# Nanobody variants against a Streptococcus DNA-binding protein

Target sequence: MQRLEVYKNYQHLYDLRMAILLNLSTIYLYNQDRNMCKQICYTLLEDAKNKKSYDRLAICYVRIGICTDDSKLIQKGFSLLELTDETSMLAHLKKEVETYHQPKEI

Starting nanobody, numbered sequentially along the chain: QVQLVESGGGLVQSGDSLRLSCTASGRSISIYEMGWYRQAPGKRRELVADIDTEGRTDYADSVKGRFTISRDNTKDTVYLQMNSLKPEDTAVYYCNALNTLTMNSYWGKGTQVTVSS

A model of the two together, with the target as the first chain:
Amino acid sequence: MQRLEVYKNYQHLYDLRMAILLNLSTIYLYNQDRNMCKQICYTLLEDAKNKKSYDRLAICYVRIGICTDDSKLIQKGFSLLELTDETSMLAHLKKEVETYHQPKEI
Amino acid sequence: QVQLVESGGGLVQSGDSLRLSCTASGRSISIYEMGWYRQAPGKRRELVADIDTEGRTDYADSVKGRFTISRDNTKDTVYLQMNSLKPEDTAVYYCNALNTLTMNSYWGKGTQVTVSS
């Protein structure tokens, strides 16, 4: 049925867009563009809430927390993963905080 | 997709050394942050050591000075040299590859390390 195939194609393109945005948020974080990283993560957060994706929720909470200096939001992201087997993702997000949430040191 | 196979586990005595290997197939490990994790019965899986794509390492406090992680990208293999083993190091040891751009990760099946007193 043609309409079912069109719907599947829109869903695939939407999911591809979310994957591209995740990669872009990583790039903007590493380049220390907090405003762009934050704005992208708000879009990803909305999608993660709709899909109930706990790993994407945690990534978004930690990165928004880094970009806005919100330690409570960072901890919220960590708490989502601490009861799971996503131990490598948790370890990596902790390193993102150590690297990108640090006070301004010259 | 990458597949990871750990080897080198076994039964050893307190104070012994053991070297774990993790060999990847399907993709080069050069693009992954590689790590060793362990899980004792009734406990959560925990980070032991990791090594990023540039060779920078990090260790759990409980293993610093005793364990060394290294990578050989030409062999698609990551190593964990474990010296001065203690009974509390007894666990299943898992290899992990993490793509930090996509946040996708891959796990090995694990290898048992048992340290008797």
């Amino acid at each position: 049925m043609q309409r079912l195939e069109v719907y599947k194609n829109y869903q695939h393109l939407y999911d591809l867009r979310m994957a591209i945005l995740l990669n872009l948020s990583t790039i903007y974080l590493y380049n220390q563009d907090r405003n762009m990283c934050k704005q992208i993560c708000y879009t990803l957060l909305e999608d993660a809430k709709n899909k109930k994706s706990y790993d994407r929720l945690a990534i978004c909470y930690v990165r928004i927390g880094i970009c806005t200096d919100d330690s409570k939001l960072i901890q919220k992201g960590f708490s989502l993963l601490e009861l799971t087997d996503e131990t490598s993702m948790l370890a990596h997000l902790k390193k993102e905080v150590e690297t990108y949430h640090q006070p301004k040191e010259i | 997709q990458v597949q990871l196979v750990e080897s080198g586990g076994g039964l050893v005595q307190s104070g012994d050394s053991l070297r774990l290997s993790c060999t990847a197939s399907g993709r080069s490990i050069s693009i992954y942050e590689m790590g060793w994790y362990r899980q004792a019965p009734g406990k959560r899986r925990e980070l032991v050591a990791d090594i990023d794509t540039e060779g920078r390492t990090d260790y759990a406090d409980s293993v610093k000075g005793r364990f060394t992680i290294s990578r050989d990208n030409t062999k698609d293999t990551v190593y964990l040299q474990m010296n001065s083993l203690k009974p509390e190091d007894t666990a299943v040891y898992y290899c992990n590859a993490l793509n930090t751009l996509t946040m996708n990760s891959y796990w090995g099946k694990g290898t048992q390390v048992t340290v008797s007193s």

All structures and outcomes here are computer predictions, and none has been measured in a laboratory.

## E to R at position 33, L to E at position 101

The binder's E33, in CDR1, hydrogen-bonds to target H92 and forms a salt bridge with K95. L101, in CDR3, rests against target N23, T26 and I27, with a backbone hydrogen bond to T26.

The variant ranks lower, so the starting design stays. R33 keeps the H92 bond but brings positive charge beside K95, which now pairs with binder D58. E101 only grazes target L22 and N23. Lost nonpolar contact is a plausible cost, though the swaps cannot be separated.

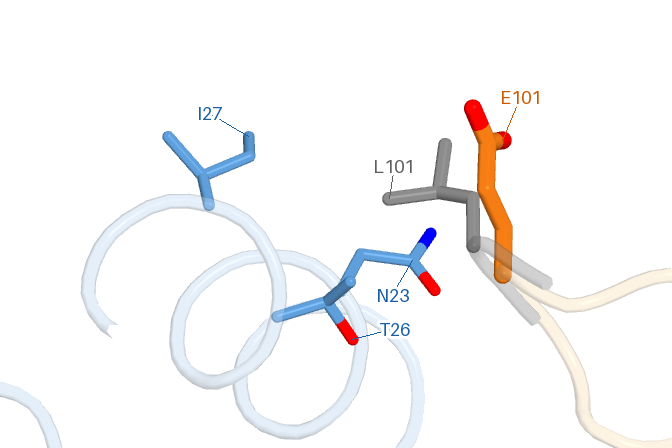
L to E at position 101 beside target N23, T26 and I27, with the old side chain gray, the new one orange and the target blue. Only one of the repeated predictions is pictured each time, with dashes for its possible hydrogen bonds; only those that persist from model to model count as bonds in the text.

## N to Q at position 96, L to Y at position 98

In CDR3, N96 hydrogen-bonds to target S88, and L98 lies against target H92.

The predicted loss is large, and the binder has no reliable placement. Both replacements are bigger, so crowding is possible, but there are no contacts to confirm it.

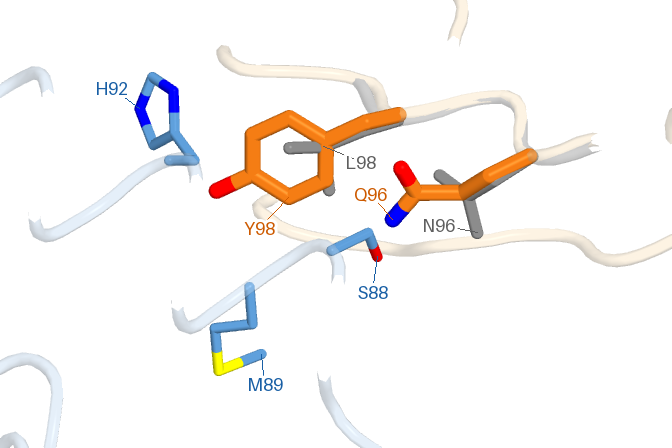
L to Y at position 98 and N to Q at position 96, overlaid on the earlier pose near target S88, M89 and H92.

## D to T at position 50, D to N at position 58, T to N at position 100

In CDR2, D50 forms a salt bridge with target K95, while D58 has no steady partner. T100, in CDR3, touches target H92.

This set is computed to be strongly unfavorable, leaving the pose uncertain. Removing acids near K95 may contribute.

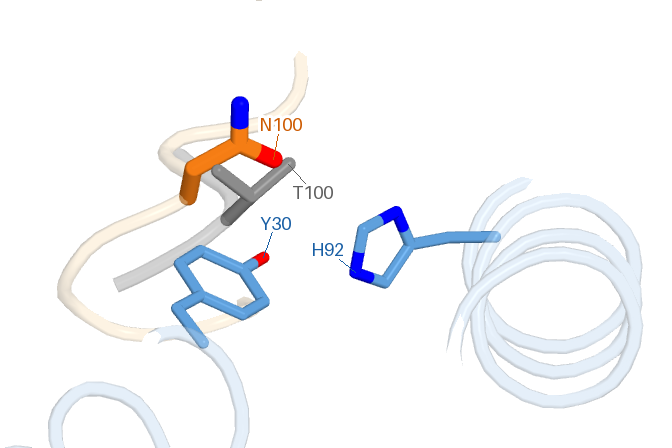
T to N at position 100, overlaid on the earlier pose near target Y30 and H92.

## E to K at position 33, N to M at position 96, L to W at position 98

The original residues engage target H92 and K95 (E33), S88 (N96) and H92 again (L98).

The variant ranks far lower, with no dependable binding geometry. Charge, hydrogen bonding and bulk all change together, so no single cause emerges.

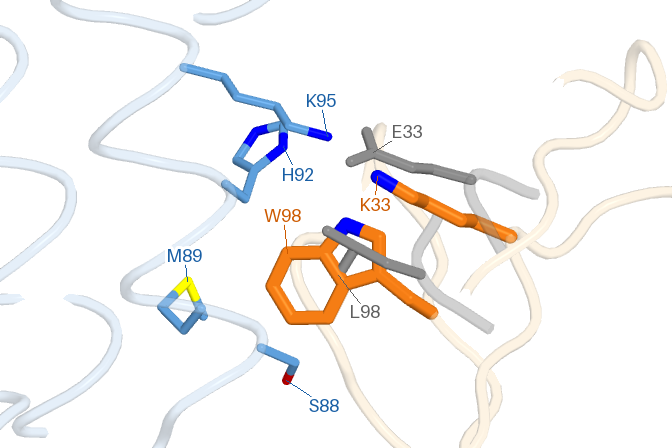
L to W at position 98 and E to K at position 33, with target S88, M89, H92 and K95.

## N to W at position 96, T to I at position 100

The binder's N96 bonds to target S88, and T100 meets target H92.

The predicted effect is strongly negative, and the complex is poorly defined. A bulky indole may not fit where a small amide meets serine.

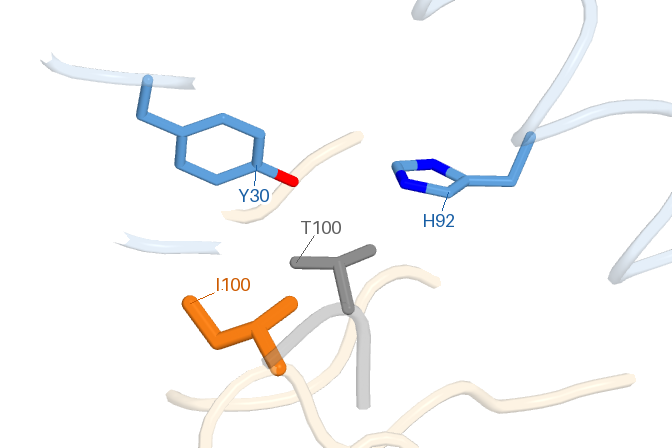
T to I at position 100, overlaid on the earlier pose near target Y30 and H92.

## E to Y at position 33, T to V at position 102

E33 holds target H92 and K95, whereas T102, in CDR3, only brushes target L22 and N23.

The ranking is essentially unchanged, and neither swap is kept. Y33 leans on H92, and V102 makes a backbone hydrogen bond to target R56. Binder D58 pairs with K95 and binder R45 bonds to the target D85 backbone, while L101 loses target I27. These exchanges may cancel out.

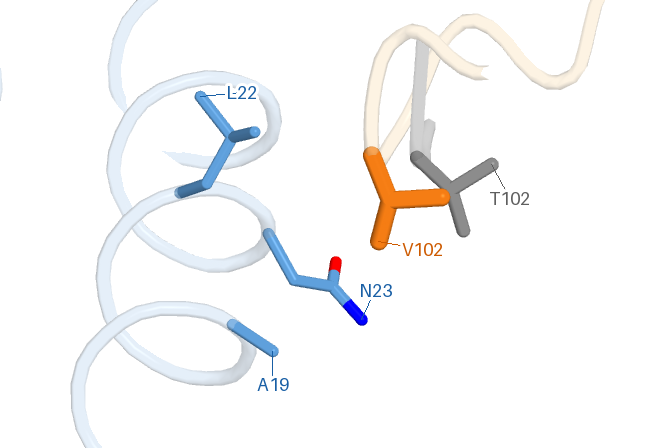
T to V at position 102, with target A19, L22 and N23.

## E to K at position 33, D to N at position 50

Both binder acids form salt bridges with target K95.

The result is a large predicted loss, without a trustworthy pose. Removing both partners of K95 while adding a lysine nearby could be electrostatically costly.

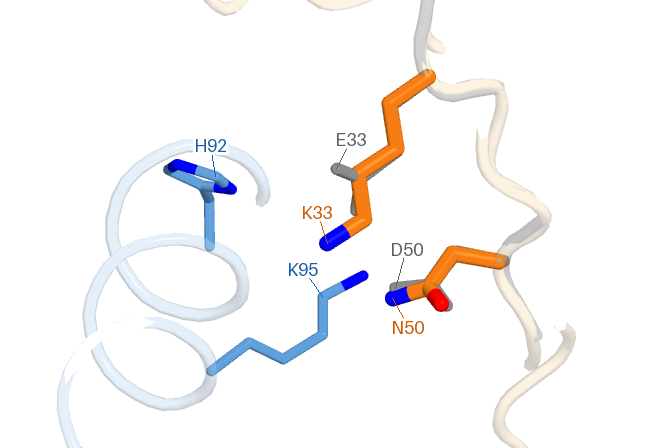
E to K at position 33 and D to N at position 50, overlaid on the earlier pose near target H92 and K95.

## T to S at position 100, T to I at position 102

T100 contacts target H92, and T102 skims target L22 and N23.

The predicted effect is neutral, so the starting design remains the best design so far. S100 still reaches H92, and target R56 gains hydrogen bonds to the I102 and M103 backbones and to N104. Perhaps offsetting this, binder E33 loses its salt bridge and L101 leaves target N23 and I27.

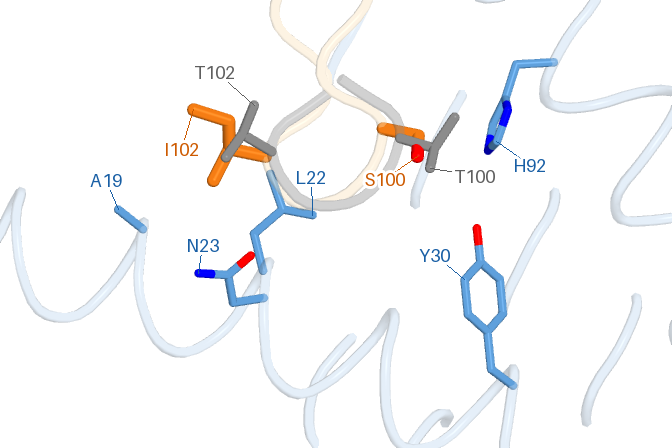
T to S at position 100 and T to I at position 102, with target A19, L22, N23, Y30 and H92.

## D to E at position 50, L to H at position 101, M to Y at position 103

D50 pairs with target K95, and L101 covers target N23, T26 and I27. M103, in CDR3, nestles among target I59, M89, H92 and L93.

The variant ranks much lower and cannot be placed with confidence. A rigid tyrosine may suit that largely hydrophobic patch less well than flexible methionine, although the other swaps could also be responsible.

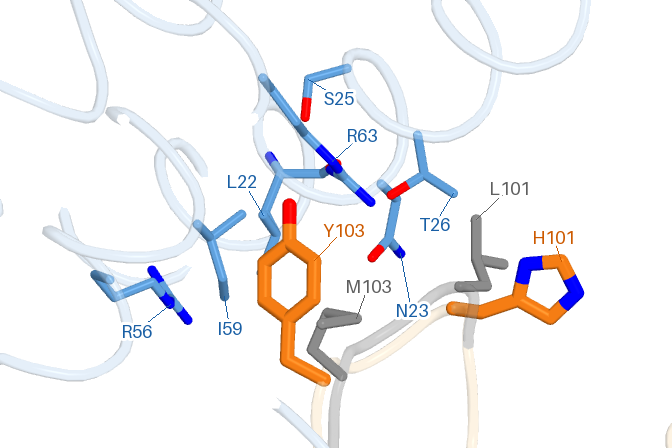
M to Y at position 103 and L to H at position 101, overlaid on the earlier pose near target L22, N23, S25, T26, R56, I59 and R63.

## R to K at position 56, L to F at position 98

The binder's own R56, in CDR2, makes no lasting contact. L98 touches target H92.

This pair is computed to be favorable and becomes the best design so far. K56 stays unengaged, while F98 spreads across target S88, M89 and H92. Binder M103 adds target L22, and S105 bonds to S88, though hydrogen bonds from binder E33, R44 and N96 disappear. The ring's broader coverage is the likely benefit. Tyrosine and tryptophan appeared here in variants with large losses, so aromatic character alone may not suffice.

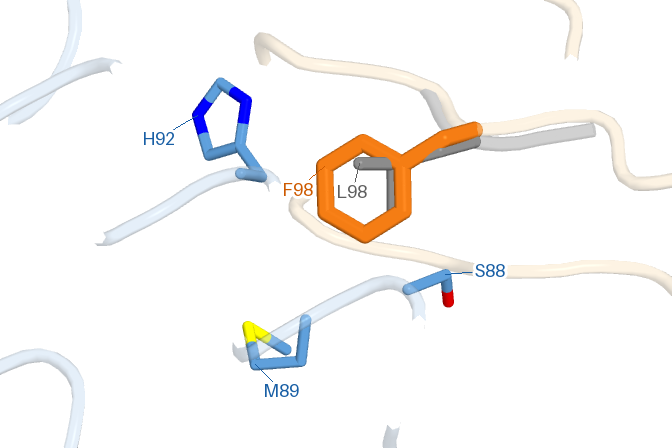
L to F at position 98, with target S88, M89 and H92.

## E to V at position 54, L to W at position 101

E54, in CDR2, has no regular target partner. L101 lies on target N23, T26 and I27.

The predicted effect is negative, and both swaps are dropped. V54 makes no steady contact. W101 touches T26 and I27 but gives up N23 and the backbone bond to T26. New bonds to target R56 and E82 apparently fail to compensate; the ring may sit poorly in this version of the loop.

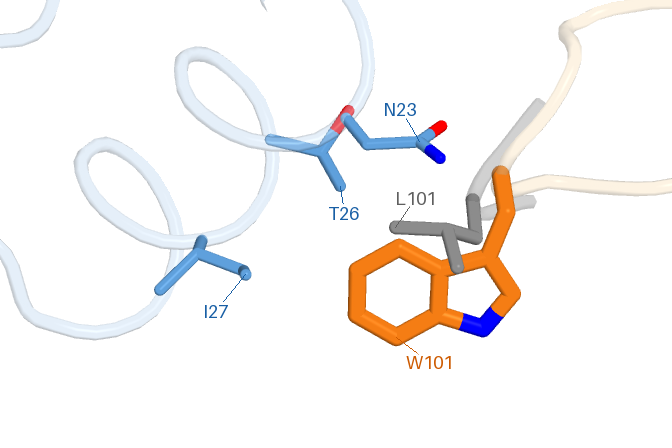
L to W at position 101, with target N23, T26 and I27.

## E to L at position 33, D to N at position 50, F to Y at position 98

E33 and D50 pair with target K95, and F98 covers target S88, M89 and H92.

The predicted loss is severe, with no credible pose. The missing acids or the added hydroxyl could each matter, and both kinds of change have accompanied earlier losses.

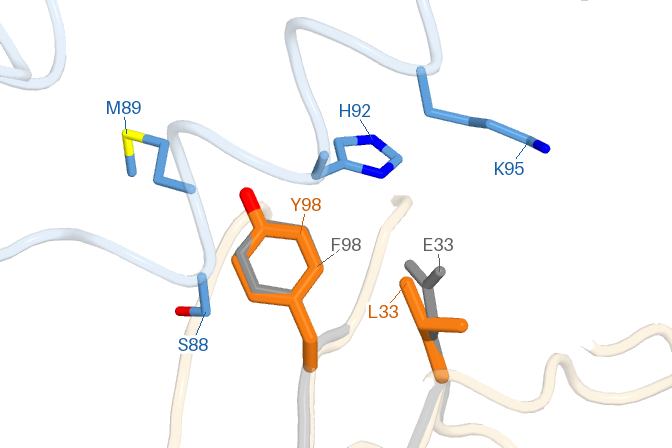
F to Y at position 98 and E to L at position 33, with target S88, M89, H92 and K95.

## L to W at position 101, T to P at position 102

L101 contacts target N23, T26 and I27, while T102 sits at the fringe of target L22 and N23.

The variant ranks higher and is now the best design so far. W101 spans N23, T26, I27 and Y30, and P102 settles against L22. Binder E33, N96 and W107 gain hydrogen bonds to target H92, S88 and E86, respectively. Since tryptophan ranked lower alongside V54, proline may shape the loop to accommodate it. Both salt bridges to target K95 vanish, suggesting they are dispensable here.

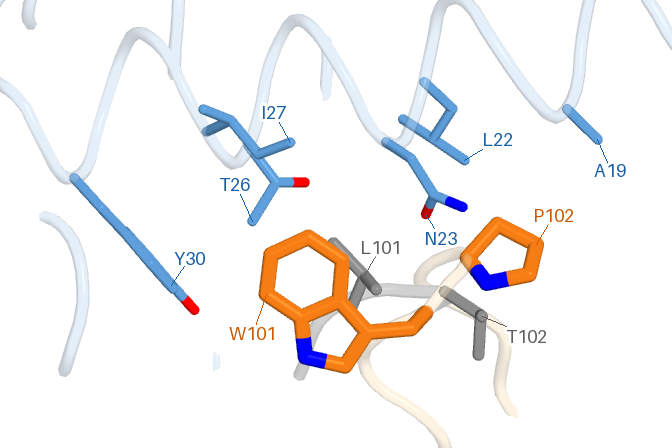
L to W at position 101 and T to P at position 102, with target A19, L22, N23, T26, I27 and Y30.

## P to H at position 102, M to V at position 103, S to V at position 105

P102 rests on target L22, and M103 on target I59, M89 and L93. S105, also in CDR3, lightly contacts target D55, E86, S88 and M89.

These swaps are computed to be very unfavorable, and the placement becomes unreliable. Valine may be too short to replace methionine, and losing proline may loosen the loop.

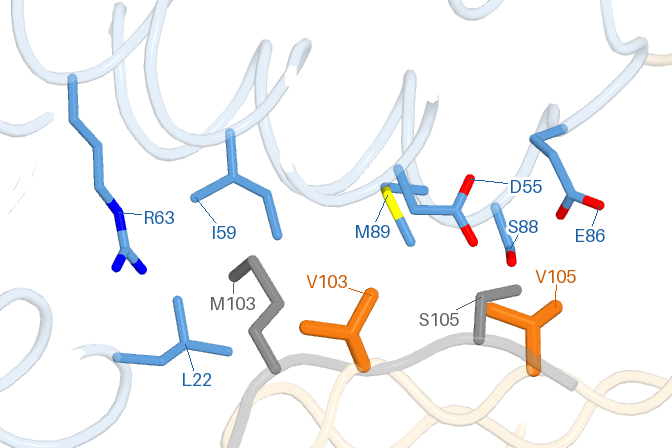
M to V at position 103 and S to V at position 105, with target L22, D55, I59, R63, E86, S88 and M89.

## E to K at position 33, T to I at position 57, T to L at position 100

E33 hydrogen-bonds to target H92. T57, in CDR2, has no steady contact, and T100 only grazes target N23, T26 and Y30.

This is a predicted gain, and all three swaps enter the best design so far. L100 fits against target T26, Y30 and H92, while W101 relinquishes Y30. Binder M103 regains H92, and S105 bonds to target E86 and S88. I57 remains unengaged, and K33 sits near the like-charged K95. Leucine's added nonpolar contact is the likeliest benefit, with lysine perhaps merely tolerated.

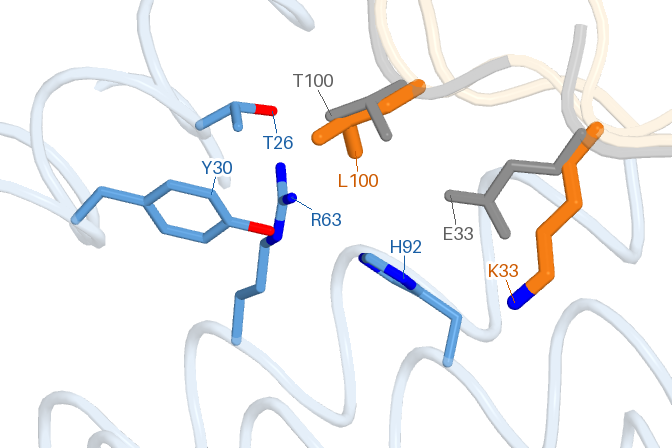
T to L at position 100 and E to K at position 33, with target T26, Y30, R63 and H92.

## K to R at position 56, F to L at position 98, L to T at position 100

These swaps restore starting residues. Binder K56 has no steady contact, F98 covers target S88, M89 and H92, and L100 meets target T26, Y30 and H92.

The variant ranks lower and is set aside. Binder R56 stays unengaged, and L98 and T100 retain only H92, although W101 recovers Y30. This supports the inference that broader coverage from F98 and L100 helps, without separating their contributions.

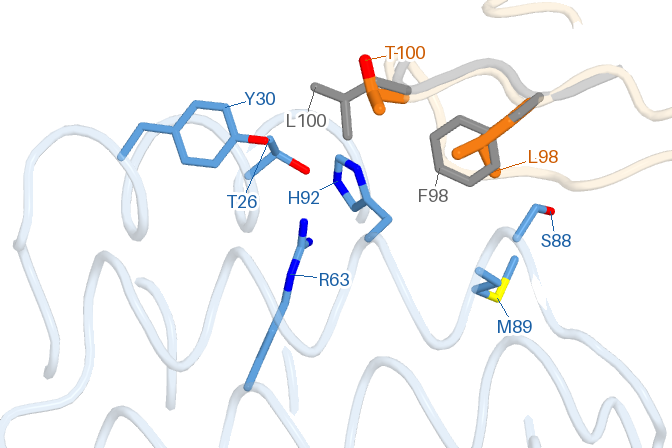
L to T at position 100 and F to L at position 98, with target T26, Y30, R63, S88, M89 and H92.

## M to V at position 103, S to L at position 105

M103 sits among target I59, M89, H92 and L93, and S105 hydrogen-bonds to target E86 and S88.

The predicted effect is sharply negative, with no well-defined pose, so neither swap is kept. Valine probably lacks methionine's reach, and leucine cannot supply serine's hydroxyl.

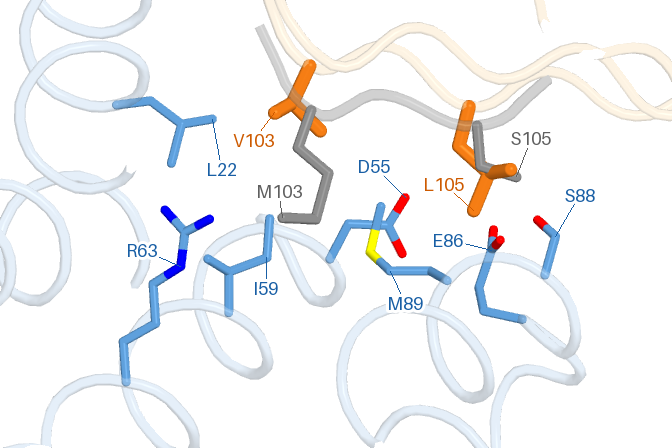
M to V at position 103 and S to L at position 105, overlaid on the earlier pose near target L22, D55, I59, R63, E86, S88 and M89.

## The final design and what the target favors

The best design overall carries K33, K56, I57, F98, L100, W101 and P102. It ranks far higher than the start and has a confidently predicted interface.

Final sequence: QVQLVESGGGLVQSGDSLRLSCTASGRSISIYKMGWYRQAPGKRRELVADIDTEGKIDYADSVKGRFTISRDNTKDTVYLQMNSLKPEDTAVYYCNAFNLWPMNSYWGKGTQVTVSS

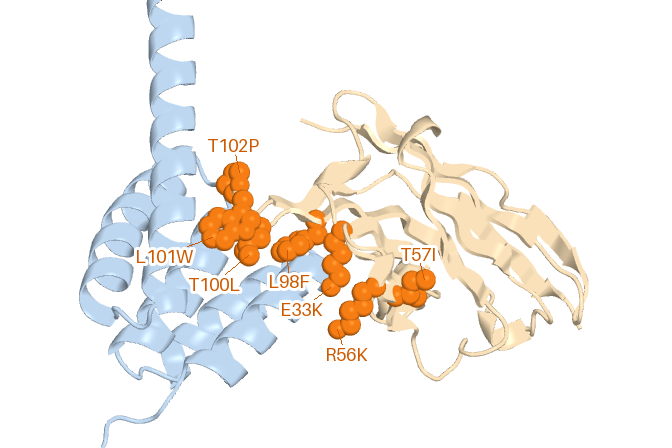
The final complex, with the target pale blue, the binder pale orange and the changed side chains as orange spheres.

The predictions favor a largely hydrophobic CDR3 laid across the target's helices. That means phenylalanine at position 98 over target S88, M89 and H92, and leucine at 100 against T26, Y30 and H92. Tryptophan at 101 covers target N23, T26 and I27, and is favored together with proline at 102, which meets A19 and L22. A long, flexible methionine at 103 reaches target I59, M89, H92 and L93.

Small polar side chains suit the neighboring surface, where binder N96 and S105 bond to target S88, and S105 also to E86. In the framework, Y37 contacts target T87 and S88, R44 pairs with E82, and W107 bonds to E86.

The predictions argue against enlarging N96, placing tyrosine or tryptophan at 98, replacing M103, or making 105 hydrophobic. Replacing D50 also always accompanies a large loss, even though its salt bridge is absent from the final design. Positions 33, 56 and 57 show no clear preference. Because every variant combines swaps, these lessons apply most securely to the combinations tried.